The target is an antibiotic biosynthesis monooxygenase from Alphaproteobacteria, possibly a single domain of the full protein.

Target sequence: MTQKQIQLTGAMICTTERLAEVRAALPEHIRLTRLEPGCLKFDVVERDGGRFEVDELFSDRAAFDAHQARGAASDWARVTAGLPREYEISEV

The binder is a helical minibinder of 91 residues, starting from this sequence: SNMREFVIRHLEAFRAILRALEEMFEEGVDREEVRERAEVMYEDQVGFMDSYLGRLEASGREEARRVVELYRERYEELKREFEELLRRLSQ

A model of the two together, with the target as the first chain:
């Protein structure tokens, strides 16, 4: 039996002062995440007001947890520290 | 402690990444694709862990020294397993 996939959707809200640094770091974060084993989809779209909308899909809970741990230890975590997030996680 | 929990979670993530790559290889995913992912993930994970554990050792803090003592060998074992996978992918 295959494991349930894990989806994360939502947004991160970036202040004007930090937009330049977040925009600069985002491409490498996306590149590395898409190379993680078990990452099936990782899309980020910037909207007005510094809203970065995310749509992520992982093959199982282990892949999702590995992504969260890798992210927490990354330059991306440093660059985005303290920015509010509105995420919903579900099994699909 | 937060420091200990952080190391444990990262080691679990490191192991999960290794296992997923091994499964891809065993299931016949293109060897070059597996190799590229493995090389990138190895550099990312090892670069972080070597730096983090080094900073804990250099800190002079007793709690940090204990965390390194508890987990260094386990980390080095995972690192060796990952390196073995990289060798197999290069053949």
């Amino acid at each position: 039996m295959t494991q349930k996939q894990i989806q994360l959707t939502g947004a991160m809200i970036c202040t004007t002062e930090r937009l330049a640094e977040v925009r600069a770091a985002l491409p490498e974060h996306i590149r590395l995440t898409r190379l993680e084993p078990g990452c099936l989809k990782f899309d980020v779209v910037e909207r007005d007001g510094g809203r970065f909308e995310v749509d992520e899909l992982f093959s199982d809970r282990a892949a999702f947890d590995a992504h969260q741990a890798r992210g927490a230890a990354s330059d991306w975590a440093r660059v985005t520290a303290g920015l509010p997030r509105e995420y919903e996680i579900s099994e699909v | 402690s937060n420091m200990r929990e952080f190391v444990i979670r990262h080691l679990e993530a490191f192991r999960a990444i290794l296992r997923a790559l091994e499964e891809m290889f065993e299931e016949g995913v293109d060897r070059e694709e597996v190799r590229e992912r493995a090389e990138v993930m190895y550099e990312d994970q090892v670069g972080f862990m070597d730096s983090y554990l080094g900073r804990l050792e250099a800190s002079g803090r007793e709690e940090a020294r204990r965390v390194v003592e508890l987990y260094r060998e386990r980390y080095e074992e995972l690192k060796r397993e990952f390196e073995e996978l990289l060798r197999r992918l290069s053949q």

The site on the target comprises a helical stretch (R31, L32, R34, L35), the loop that follows it (E36 to C39), and an alanine-rich helical surface (A62, A63, A66, A69, R70, A72, A73). The binder meets it with its first two helices.

All structures and outcomes here come from computed predictions, not from measurements of binding. Each trial makes one or more swaps in the parent sequence, meaning the best design so far, and is judged against it.

## Trial 1: I17A

I17, in the binder's first helix, rests against target P37 and A66. With alanine in its place, predicted affinity falls sharply, and no reliable bound arrangement emerges. Isoleucine spans the target's loop and helical surface, and a lone methyl group is probably too short to do so.

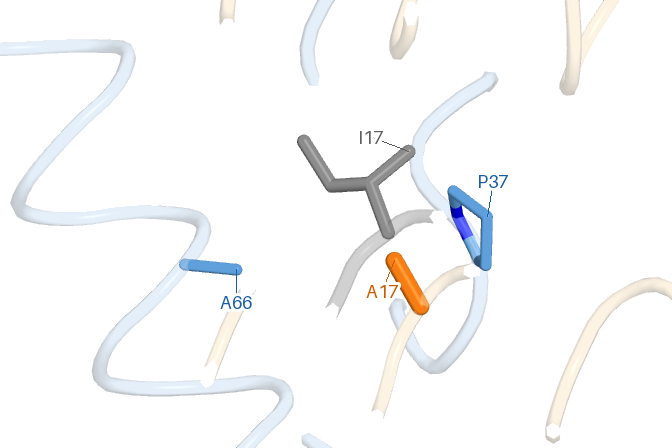
I17A near target P37 and A66, with the old side chain gray, the new one orange and target residues blue. These views use one predicted model apiece and draw its polar contacts as dashes; the text goes by what most predictions agree on, which may be fewer bonds.

## Trial 2: L21D

One turn further along, binder L21 also lies against target P37. The swap to aspartate is predicted to be strongly deleterious, and the binder has no well-defined placement. A proline ring is largely hydrocarbon, so a carboxylate pressed against it would likely lose water without gaining a partner.

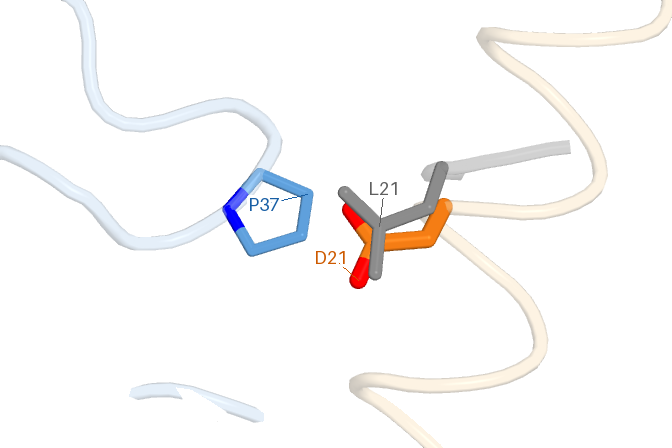
L21D beside target P37.

## Trial 3: D44S

D44, in the binder's second helix, lies against target R70 and forms a salt bridge with it. Predicted binding is much weaker with serine, and the complex cannot be modelled with confidence. Being shorter and uncharged, serine cannot keep the salt bridge, which is the likely cost.

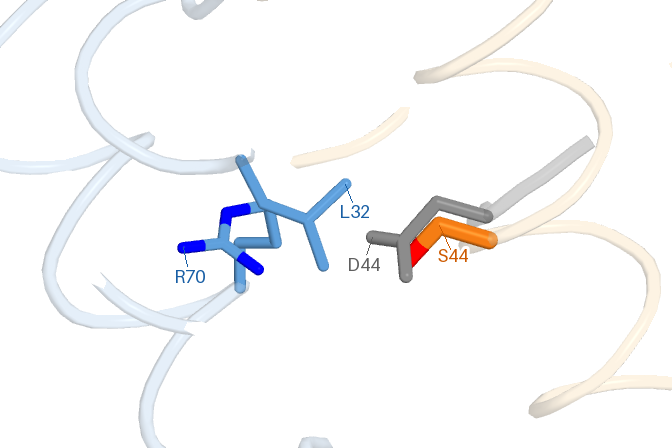
D44S with target L32 and R70.

## Trial 4: A13E/R37Q

Binder A13 touches target A66. Binder R37 leans on target L35 and hydrogen-bonds to the backbone of R34, L35 and E36. Together the swaps greatly reduce predicted binding, leaving no dependable pose. Glutamate may crowd a nonpolar spot, and glutamine lacks arginine's reach and charge, but their effects cannot be separated.

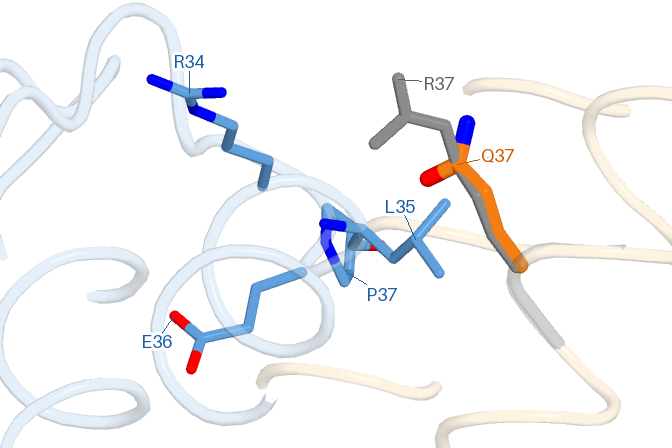
R37Q near target R34, L35, E36 and P37, with the variant laid onto the parent's pose.

## Trial 5: F6W/L21H

Binder F6 only grazes target A73, while L21 sits against target P37. Predicted affinity falls steeply for this pair, and the binder's position becomes uncertain. A polar histidine on the proline would fit the result for L21D, although the larger tryptophan may also be responsible.

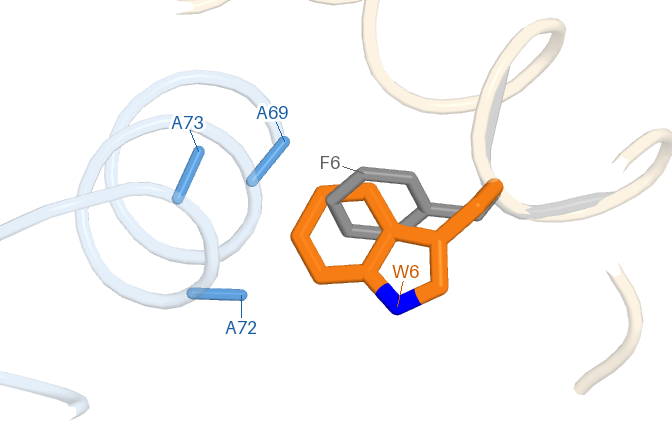
F6W near target A69, A72 and A73, with the variant superposed on the parent's pose.

## Trial 6: L21Y

Here tyrosine alone replaces the binder leucine that covers target P37. Predicted binding is far weaker, with no trustworthy complex to inspect. Aromatic rings often stack well on proline, but this space may not accommodate one. Aspartate, histidine and tyrosine all differ from leucine in both shape and polarity, suggesting a preference for a medium-sized aliphatic side chain.

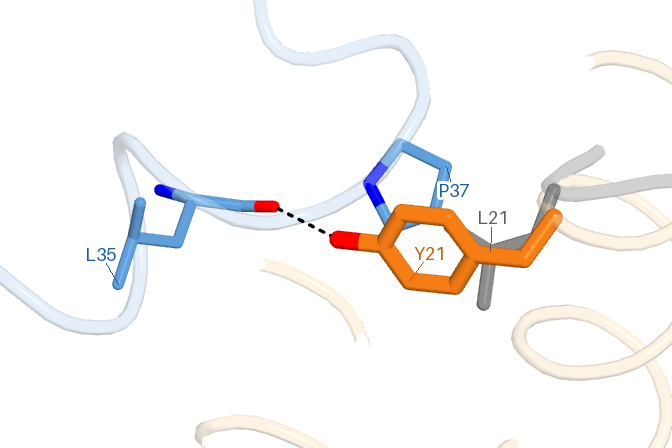
L21Y beside target L35 and P37.

## Trial 7: I17F/R37Y

Aromatic rings replace binder I17, which touches target P37 and A66, and binder R37, which bonds to the target backbone from R34 to E36. The combination is predicted to be highly deleterious and yields no convincing pose. Phenylalanine may be too bulky, and tyrosine cannot reproduce arginine's hydrogen bonds. Either could explain the result.

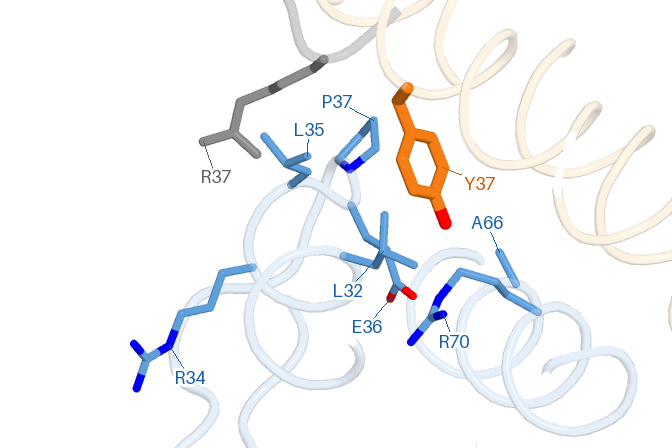
R37Y among target L32, R34, L35, E36, P37, A66 and R70.

## Trial 8: R37F

This trial changes only binder R37, with its backbone hydrogen bonds and its contact with target L35. Predicted affinity falls a long way, and again the binder finds no reliable placement. Phenylalanine could cover a leucine, but its ring donates no hydrogen bonds. Arginine probably suits this spot because it can engage the carbonyls exposed where a helix ends, a role glutamine and tyrosine would also fill poorly.

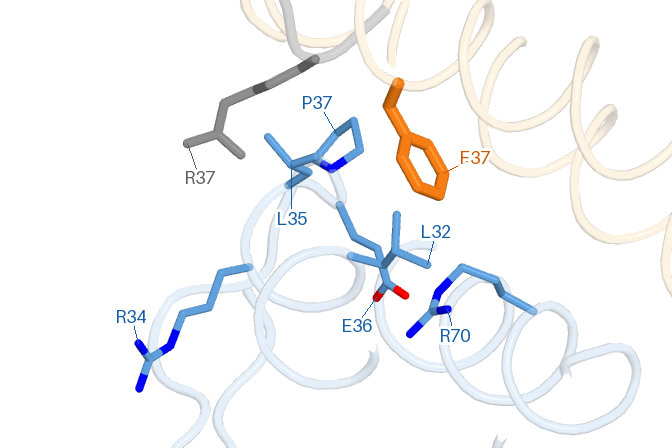
R37F among target L32, R34, L35, E36, P37 and R70.

## Trial 9: R9H/D44P

Binder R9 just brushes target A69, and binder D44 pairs with target R70. With both swapped, predicted binding is severely reduced and the pose is unresolved. Proline removes the charge and tends to kink a helix, making it the likelier cause, though R9H is not tested alone.

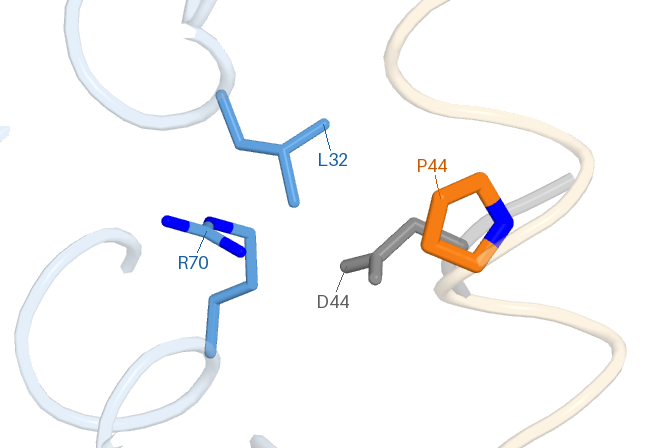
D44P with target L32 and R70, the variant overlaid on the parent's pose.

## Trial 10: G47A

G47, in the binder's second helix, has no persistent contact with the target. Alanine here is predicted to be beneficial, and G47A enters the parent sequence.

The alanine makes no steady contact either. Nearby, binder M41 now touches target L32, while D44 loses its packing against R70 but keeps the salt bridge. Alanine favors helices more than glycine does, so it may steady the helix carrying these residues.

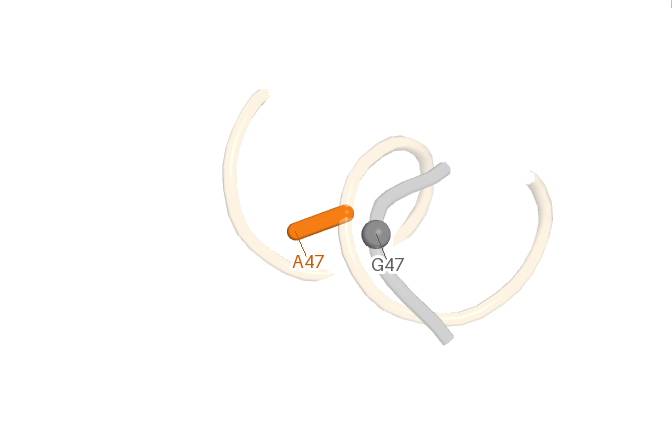
G47A, with no target residue close enough to be drawn.

## Trial 11: F14Y/G54A

Neither F14, in the binder's first helix, nor G54, in its second, touches the target consistently. Predicted affinity rises with the pair, and both swaps are carried forward.

Y14 now rests against target R70, whose long, charged side chain can suit a ring with a polar hydroxyl. A54 stays clear of the target but may stiffen its helix. The gain could come from either or both.

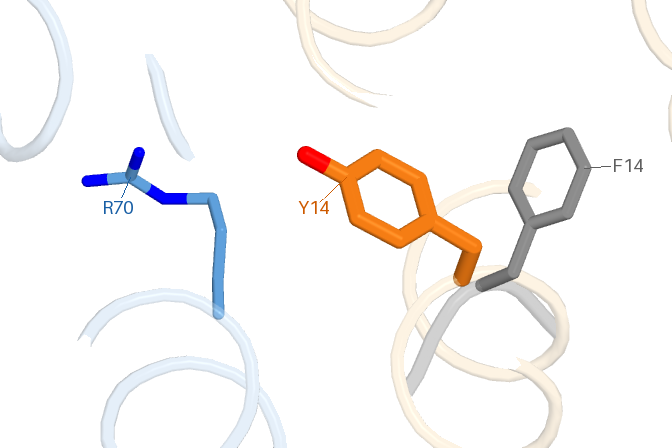
F14Y beside target R70.

## Trial 12: D44T

Threonine replaces the binder aspartate that forms the salt bridge to target R70. Predicted binding is weaker, so the parent keeps D44. T44 makes only glancing contact with target L32, and the salt bridge is gone. As with serine, a hydroxyl seems an inadequate substitute for the negative charge.

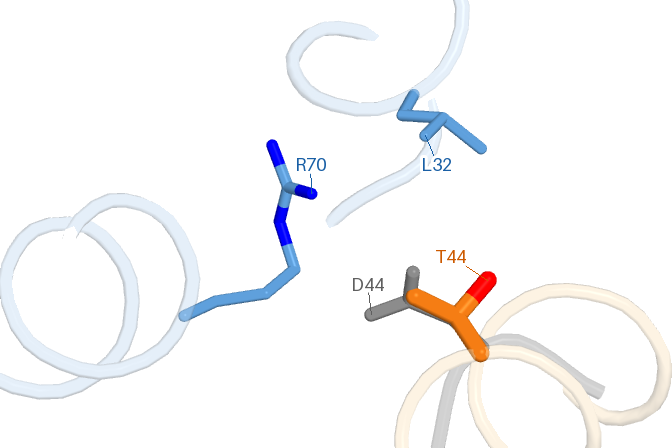
D44T with target L32 and R70.

## Trial 13: M3I

M3 sits near the start of the binder's first helix, without lasting contact with the target. Isoleucine improves predicted binding and joins the parent sequence. It makes no steady contact either, so the interface offers no explanation for the gain.

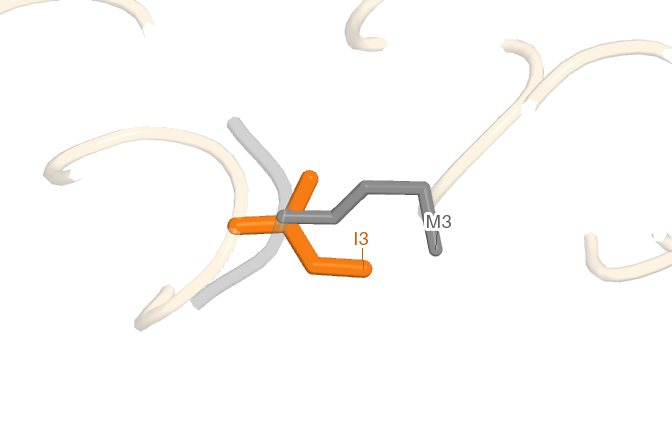
M3I, with no target residue near enough to show.

## Trial 14: N2S/A20V

Binder N2 has no regular target contact, whereas binder A20 touches target P37. Predicted binding is stronger with the two swaps, and both are kept.

V20 retains P37 and also reaches target A62 and A63, while S2 remains off the interface. Binder A13 moves from target A66 to A69, A16 picks up A66, and F6 loses a contact with A72. Binder R37 gains packing against target E36 but gives up its hydrogen bond to L35. Valine plausibly fills spare nonpolar space, though a contribution from N2S cannot be excluded.

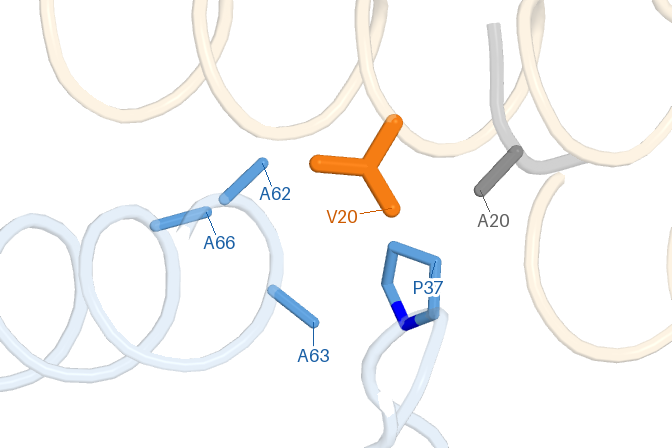
A20V with target P37, A62, A63 and A66.

## Trial 15: R31K/S51L

Binder R31 and S51 both lie in the second helix, and neither contacts the target steadily. The pair is predicted to be deleterious and is not kept. The new lysine and leucine form no steady contacts either, leaving the cause unexplained.

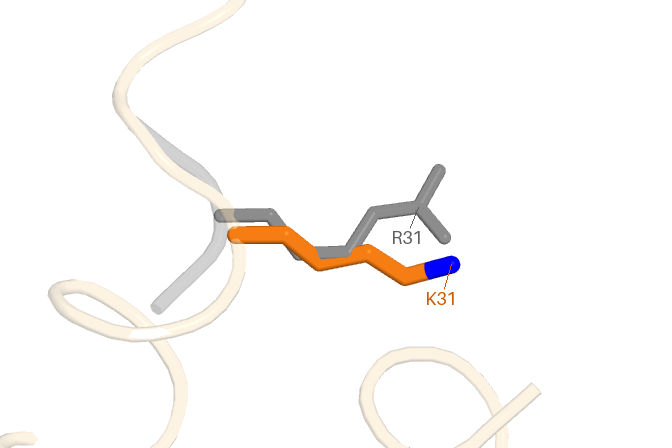
Binder R31K, with no target residue within drawing range.

## Trial 16: D44S/M49Q

In the current parent, binder D44 touches target L32 and forms its salt bridge with R70, while binder M49 has no stable target contact. Predicted affinity falls markedly, and the parent stands.

The binder shifts on the target. S44 touches R70 without a salt bridge, and Q49 stays off the interface. Binder F6 and H10 leave target A73, H10 takes over A69 from A13, A13 moves to target D65, and binder R9 forms a salt bridge with D65. Losing the charge at position 44 is the likely cause, since D44S alone is also predicted to be deleterious, though M49Q may contribute.

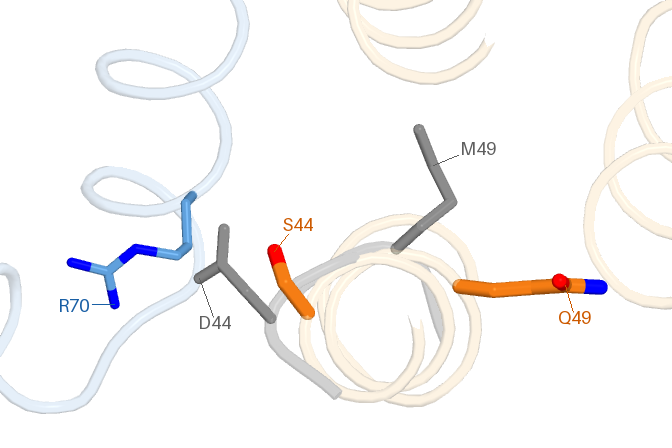
D44S/M49Q with target R70, the parent binder laid onto the variant's pose.

## What this target wants from a binder

The best design carries N2S/M3I/F14Y/A20V/G47A/G54A. Its predicted binding is much stronger than that of the starting design, and its interface is modelled with confidence.

Final sequence: SSIREFVIRHLEAYRAILRVLEEMFEEGVDREEVRERAEVMYEDQVAFMDSYLARLEASGREEARRVVELYRERYEELKREFEELLRRLSQ

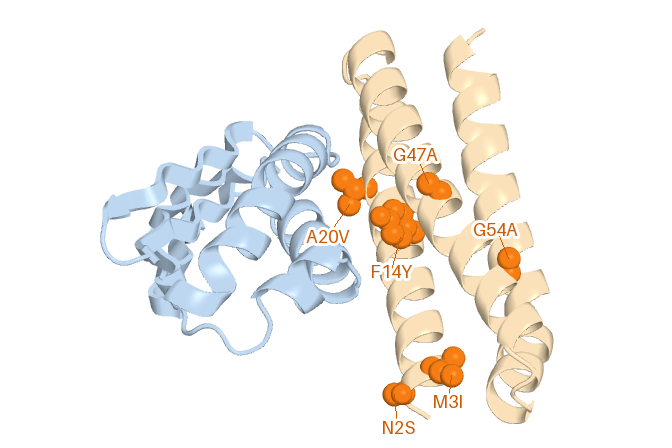
The final complex, with the target pale blue, the binder pale orange and side chains that differ from the start as orange spheres.

The predictions favor a nonpolar cluster around target P37, formed by binder I17, V20, L21, M24 and M41. Medium-sized aliphatic side chains suit it, with isoleucine at 17, leucine at 21 and probably valine at 20. Binder F6, H10, A13 and A16 cover the target's alanine-rich surface, and V40 rests on target L35.

They also favor charged anchors at binder positions 37 and 44. The arginine at 37 hydrogen-bonds to the backbone of target R34, E36 and C39 in the final model. The aspartate at 44 pairs with target R70, with binder Y14 lying against the same arginine. Away from the target, alanine is preferred to helical glycine at 47, and possibly at 54.

On this computed evidence, avoid shrinking binder I17, putting charged or aromatic residues at 21, exchanging R37 for a ring, or removing the negative charge at 44.